Mutating a nanobody against a RelE/StbE family toxin

The target, an addiction module toxin of the RelE/StbE family from the Terrabacteria group: MDYKIEFSKKAKKQFKSLPKLFQERLAPQINALASNPRPRGSIQLSGVEEDVYRIRVGDYRIVYEIYDKILLVWIIEMGHRREVYRKK

The starting nanobody: QVQLQESGGGLVQAGGSLTLSCAVSGLTSDLGTGGWFRQAPGKEREFVAAINLKYGITYYTDSVKGRFTISRDNAKNTVFLQMNSLKPEDTAVYYCAAARRYNPERLRRESNVDYWGQGTQVTVSS

Residues are numbered sequentially along each chain, with no antibody numbering scheme. All structures and binding effects described here were computed, not measured.

The site centered on the toxin's strands, which presented acidic Glu6 and Glu65 along with Tyr67, Leu72, Trp74 and Ile76. Around them lay helical Lys9, Lys10 and Lys12, an acidic loop of Glu49, Glu50 and Asp51, and Ile70 in another loop. The starting nanobody, which served as the first lead, reached Lys9 with CDR1, Glu6 and Ile70 with CDR2, and the acidic loop and much of the strand surface with CDR3.

1. K54Y, in CDR2, reduced predicted binding. The nanobody's Lys54 had formed a salt bridge with the toxin's Glu6, and with tyrosine there the complex could not be modelled reliably. A neutral ring cannot supply the positive charge that complements a carboxylate, which probably explains the loss.

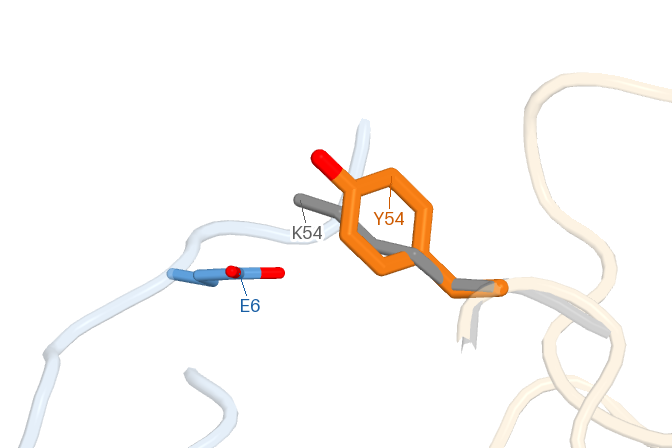
K54Y overlaid on the earlier pose near Glu6, with the old side chain gray, the new one orange and target residues blue. Throughout, dashed lines are the polar contacts of just the one model drawn; a bond that most other predictions lack is treated as absent in the text.

2. S29T+N52D+Y102F+S111T, spanning all three CDRs, was expected to hurt binding. The nanobody's Tyr102 had rested against the toxin's Leu72 and Trp74, with a backbone hydrogen bond to Glu65. Ser29 had touched Lys9, Ser111 had grazed Lys88, and Asn52 had lacked a steady partner. These mild substitutions left the binding mode uncertain, and the old contacts did not reveal why.

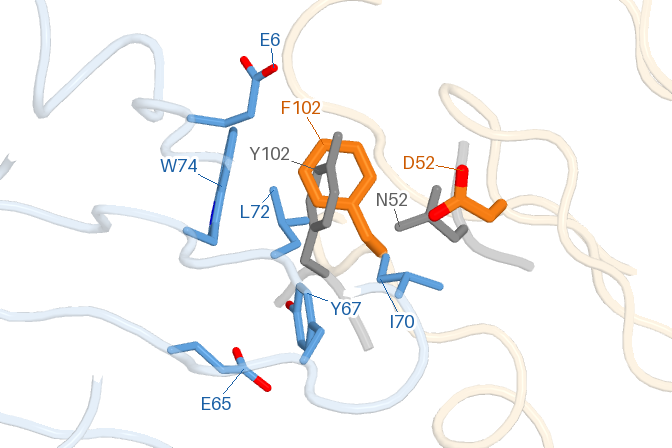
Y102F and N52D, with target residues including Glu6, Glu65, Leu72 and Trp74.

3. D30I+K54H+N103R+D114Y, again across all three CDRs, was predicted to destabilize the complex. No dependable pose emerged. The nanobody's Asp30 had held no steady contact, but Lys54 and Asp114 had paired with the toxin's Glu6 and Lys88, while Asn103 had engaged Glu65 and Tyr67. Removing complementary charges and enlarging residue 103 were both plausible causes.

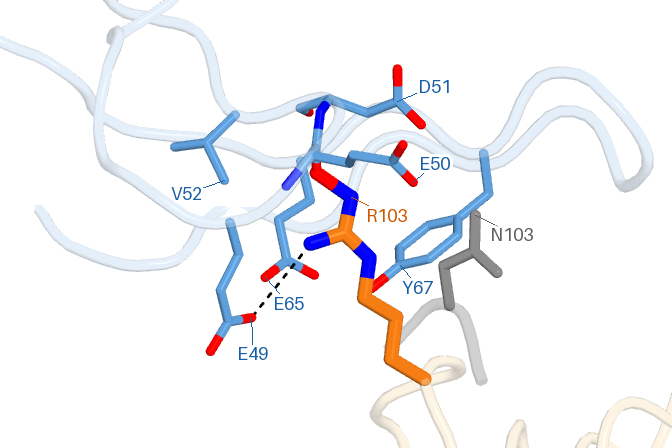
N103R, with the target's acidic loop, Glu65 and Tyr67.

4. Y55F+I57S+R100K+R109N, in CDR2 and CDR3, gave a predicted loss. Phenylalanine lacked the hydroxyl available to Tyr55 for hydrogen bonding to the toxin's Glu6, and serine offered less nonpolar surface than Ile57 had set against Ile70. Asparagine gave up the charge that paired Arg109 with Glu49, while Lys100 kept a positive charge at a position near the toxin's Lys10. The pose became unreliable, and no one mutation could be blamed.

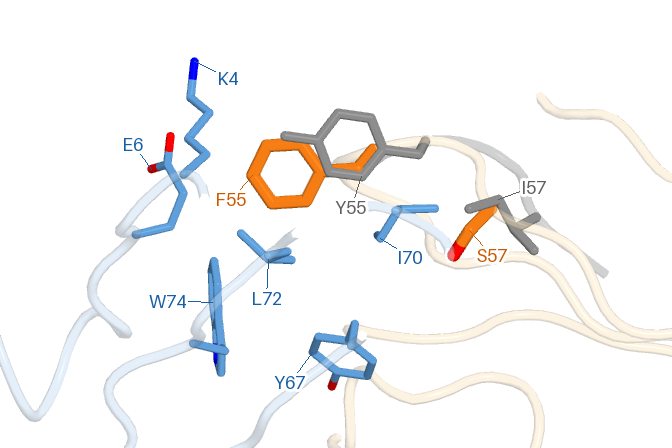
Y55F and I57S, with target residues including Glu6, Ile70 and Leu72.

5. R109S, in CDR3, left predicted binding essentially unchanged. Arg109 had formed a salt bridge with the toxin's Glu49, which the short serine only brushed. That bridge appeared dispensable, perhaps because the nanobody's Arg106 and Arg108 also served the acidic loop. The starting sequence remained the current lead.

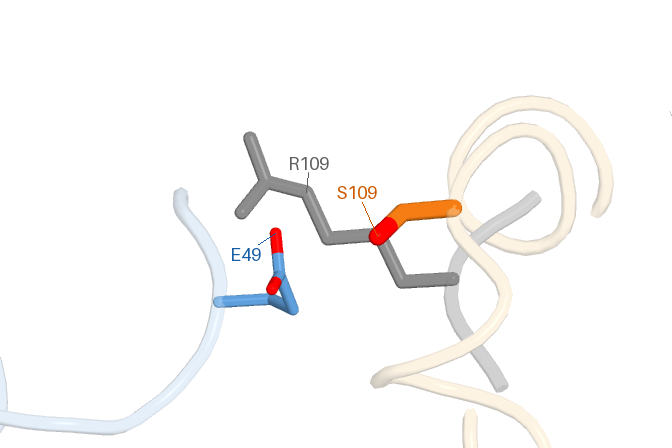
R109S beside the target's Glu49.

6. R106Y+R109I, both in CDR3, was predicted to diminish binding. The nanobody's Arg106 had formed salt bridges with the toxin's Glu49 and Asp51 and lain against Glu50. Replacing both arginines withdrew much of the positive charge facing this loop, and the nanobody could no longer be placed with confidence. Since design 5 had tolerated losing Arg109, position 106 was the likelier cause.

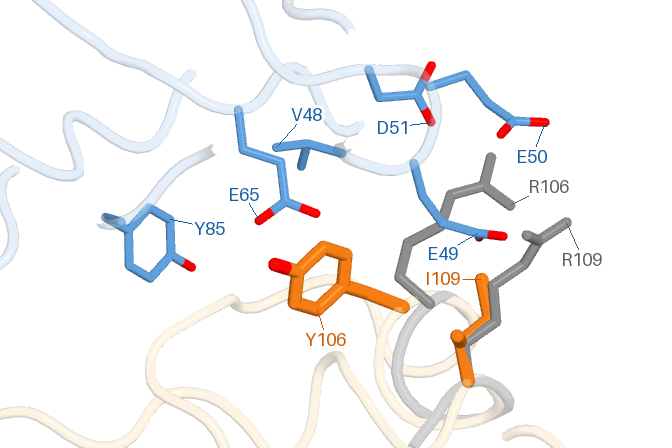
R106Y and R109I overlaid on the earlier pose near the target's Glu49, Glu50 and Asp51.

7. R100L+Y102T, both in CDR3, improved predicted binding and became the current lead. Arg100 had touched the toxin's Tyr85 but sat close to the like charge of Lys10. Leucine removed that charge and made a backbone hydrogen bond with Trp74. Thr102 kept the backbone bond to Glu65 and lay against Tyr67 and Trp74, giving up Leu72. Relief of repulsion and a better fit at 102 could each have contributed.

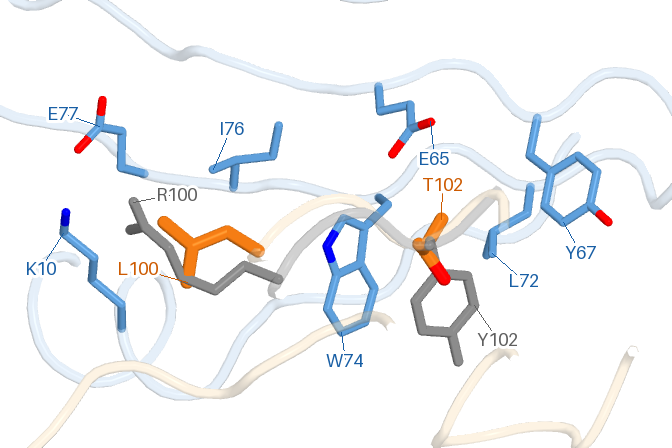
Y102T and R100L, with target residues including Lys10, Glu65, Tyr67 and Trp74.

8. T102I, in CDR3, was predicted to boost binding further and was carried forward. Isoleucine retained threonine's contacts while adding packing against the toxin's Glu65 and Leu72. Both side chains branch at the beta carbon, but isoleucine is larger and wholly nonpolar, so it probably filled this hydrophobic patch better. The gain came even though the nanobody's Tyr55 lost its hydrogen bond to Glu6.

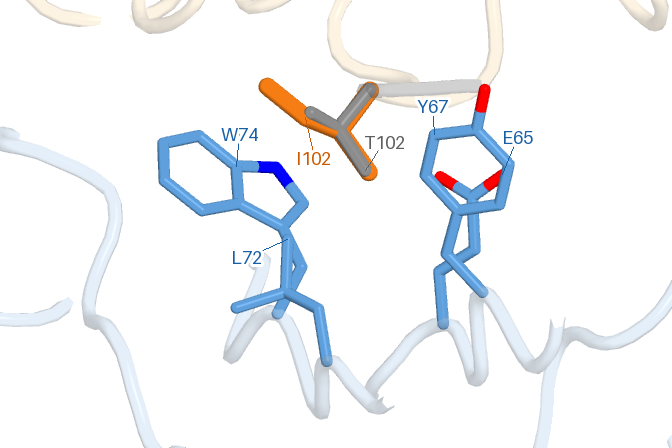
T102I among the target's Glu65, Tyr67, Leu72 and Trp74.

9. G32A+E110P, in CDR1 and CDR3, produced a predicted gain and became the current lead. Gly32 had only skimmed the toxin's Trp74, whereas alanine's methyl group rested on it. The nanobody's Tyr55 also gained contact with Leu72. Neither residue at 110 touched the toxin steadily, though proline may have stiffened CDR3 and removed a negative charge from a loop facing acidic residues. The two mutations were not tested separately.

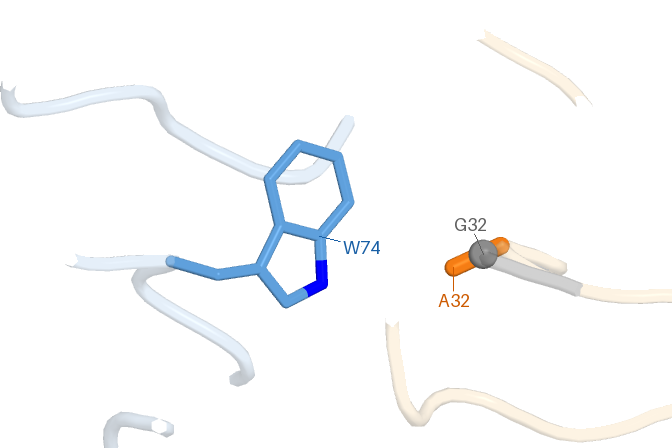
G32A beside the target's Trp74.

10. N103Y, in CDR3, sharply reduced predicted binding. The nanobody's Asn103 had nestled against the toxin's Tyr67 and made a backbone hydrogen bond to Glu65. With tyrosine, no credible pose was found. Although tyrosine has the same backbone groups, its bulk may have kept the loop from approaching closely enough to use them.

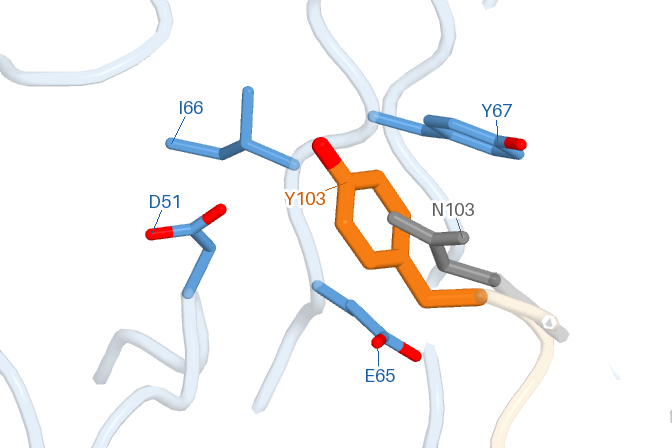
N103Y near the target's Asp51, Glu65 and Tyr67.

11. N103Y+N112K, both in CDR3, was expected to hurt binding severely. Asn112 had made only glancing contact with the toxin's Glu50, so lysine there offered a potentially complementary charge. The pose nevertheless stayed unresolved, and design 10 had shown that tyrosine at 103 sufficed for such a loss.

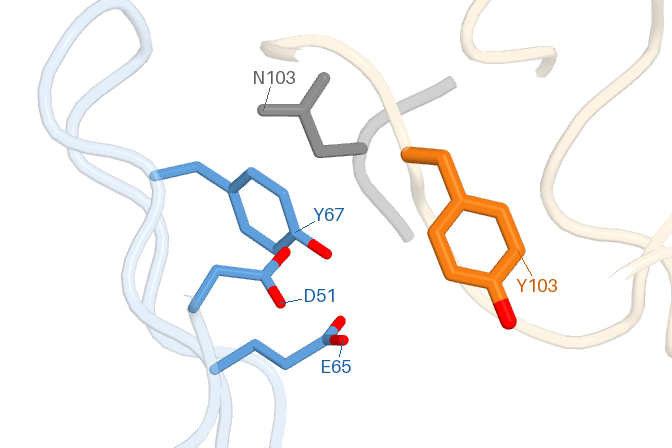
N103Y with the target's Asp51, Glu65 and Tyr67.

12. D30E+A32G+L100N+R109I, in CDR1 and CDR3, was predicted to stabilize the complex and became the current lead. Asp30 had touched the toxin's Lys10. The longer Glu30 instead formed a salt bridge with Lys12 and lay along Lys9, with a hydrogen bond between their backbones. Asn100 kept leucine's contact with Ile76 and hydrogen bonded to Ser8, Trp74 and the Ile76 backbone, as suits an amide that can both donate and accept. Ile109 leaned on Glu49, whereas arginine had by then been resting on Val48.

Restoring Gly32 loosened the contact with Trp74. Elsewhere, the nanobody's Tyr55 regained its bond to Glu6, while Ser29 left Lys9 and Arg101 left Val52. The new polar contacts offered the likeliest explanation for the gain, though no mutation was isolated.

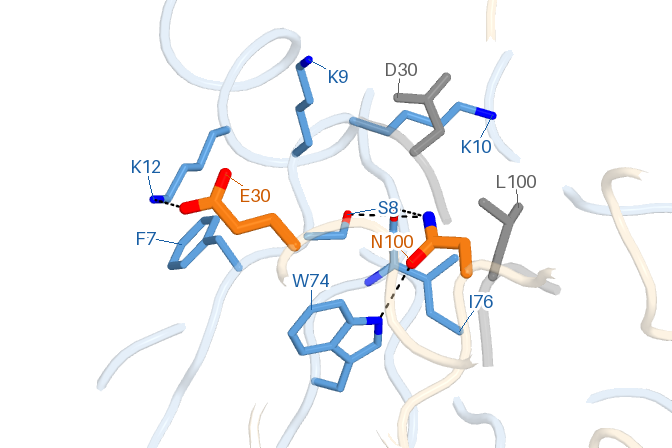
L100N and D30E, with target residues including Ser8, Lys9, Lys12, Trp74 and Ile76.

13. E30D+T33A+N100G+I102F, in CDR1 and CDR3, brought a large predicted loss. Aspartate shortened the nanobody's reach toward the toxin's Lys12, glycine removed the amide near Ser8 and Trp74, and phenylalanine put a rigid ring where isoleucine had fitted. Thr33 had lacked a steady partner. The model settled on no trustworthy pose, perhaps because several anchors were disturbed together.

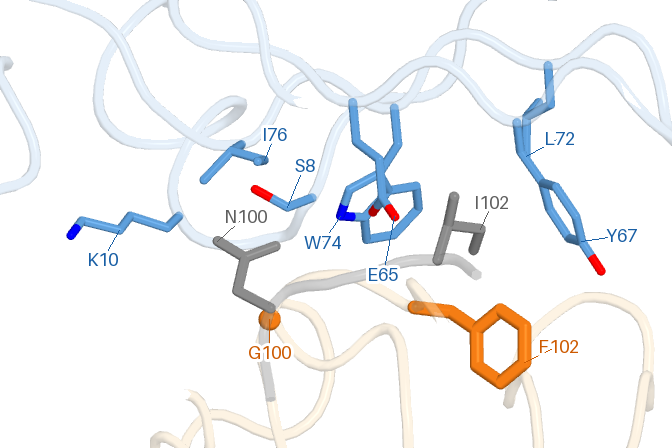
I102F and N100G overlaid on the earlier pose near the target's Ser8, Tyr67, Leu72 and Trp74.

14. E30D+I57V, in CDR1 and CDR2, reduced predicted binding. Each side chain became one carbon shorter. Asp30 touched the toxin's Lys10 and hydrogen bonded to its backbone, but lost glutamate's contacts with Lys9 and Lys12. Val57 gave up the packing against Ile70 and merely grazed Tyr67. Reach appeared to matter even with the chemistry conserved, though the two effects could not be separated.

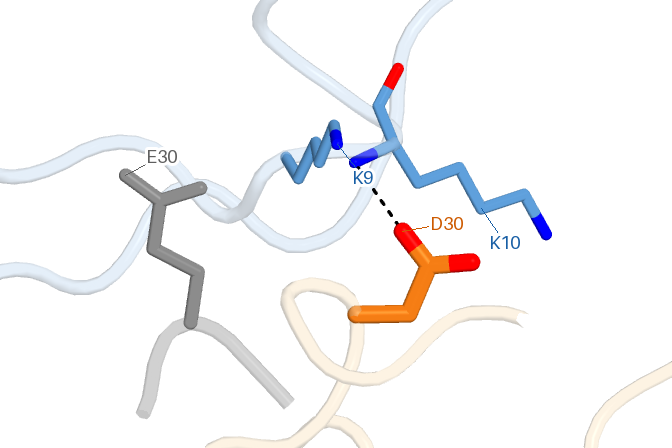
E30D near the target's Lys9 and Lys10, with the old binder overlaid on the new pose.

15. I57V+R106Y, in CDR2 and CDR3, was predicted to diminish binding. Val57 again made only marginal contact with the toxin. Tyr106 lay against Glu50 but lost arginine's salt bridge to Asp51 and its contact with Glu49. The nanobody's Ile109 gained contact with Glu50, and Glu30 lost its packing on Lys12. As in design 6, a neutral ring seemed poorly matched to the acidic loop, although valine may have shared the blame.

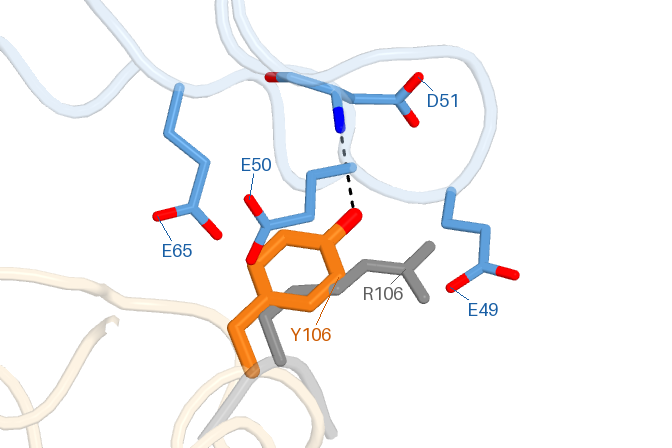
R106Y near the target's Glu49, Glu50 and Asp51.

16. R101L+N103Y, both in CDR3, was predicted to destabilize the complex greatly. The nanobody's Arg101 had formed a salt bridge with the toxin's Glu65, which leucine could not replace, and the placement became doubtful. Because N103Y alone had caused a large predicted loss, this design said little about position 101 itself.

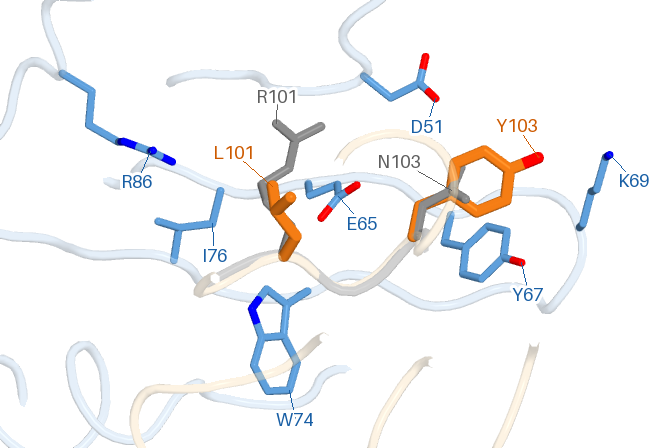
N103Y and R101L overlaid on the earlier pose near the target's Glu65, Tyr67 and Trp74.

17. Y55I+R106K, in CDR2 and CDR3, was expected to hurt binding badly. The nanobody's Tyr55 had hydrogen bonded to the toxin's Glu6 while covering Ile70 and Leu72, a dual role that isoleucine could not fill. Lysine kept the charge of Arg106 but lacked the broad guanidinium group that pairs well with a carboxylate such as Asp51. No convincing pose remained, and either change could have been responsible.

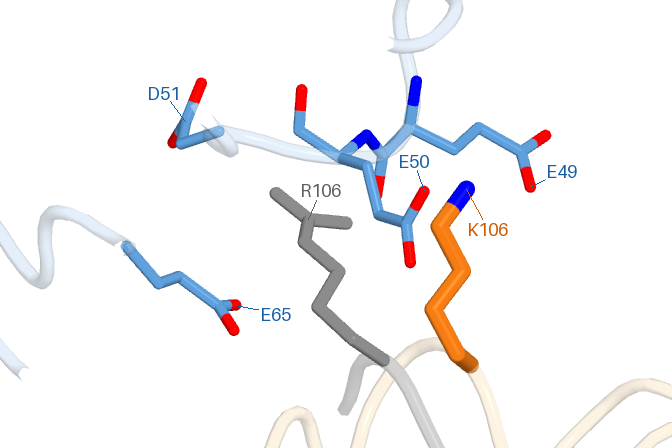
R106K near the target's Glu49, Glu50 and Asp51.

Design 12 was the best overall, with a confidently modelled interface and predicted binding far better than at the start. Its net mutations were D30E+R100N+Y102I+R109I+E110P.

The final nanobody: QVQLQESGGGLVQAGGSLTLSCAVSGLTSELGTGGWFRQAPGKEREFVAAINLKYGITYYTDSVKGRFTISRDNAKNTVFLQMNSLKPEDTAVYYCAAANRINPERLRIPSNVDYWGQGTQVTVSS

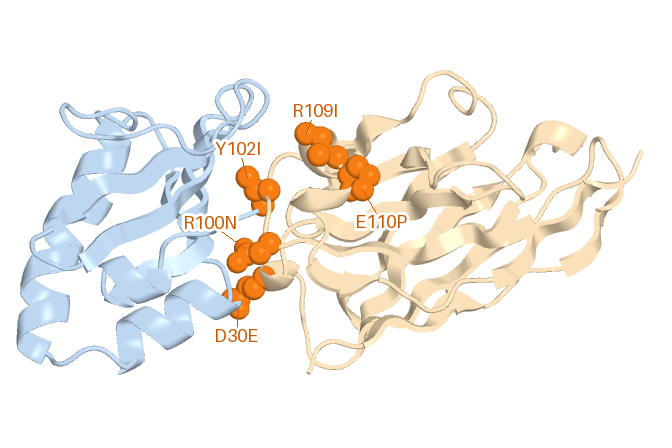
The final complex, with the target pale blue, the binder pale orange and side chains that differ from the start as orange spheres.

For this toxin, the predictions favored a CDR3 fitted closely to the strands. Binder position 102 did best with a branched, nonpolar isoleucine against Tyr67, Leu72 and Trp74. Position 103 favored compact asparagine over tyrosine, and both positions made backbone hydrogen bonds to Glu65, with Arg101 adding a salt bridge and Pro104 resting on Tyr67. At 100, the best design had a neutral amide bonding to Ser8, Trp74 and Ile76.

Around this core, the predictions favored complementary charges: Lys54 for the toxin's Glu6, Arg106 and Arg108 for its acidic loop, and a long Glu30 for Lys12. Tyr55 and Ile57 covered Ile70, with the tyrosine also bonding to Glu6, while position 109 needed no charge. The clearest things to avoid were tyrosines at 54 and 103. Evidence from combined mutations also argued against a positive charge at 100, replacing Tyr55 or Arg106, and shortening the side chains at 30 and 57.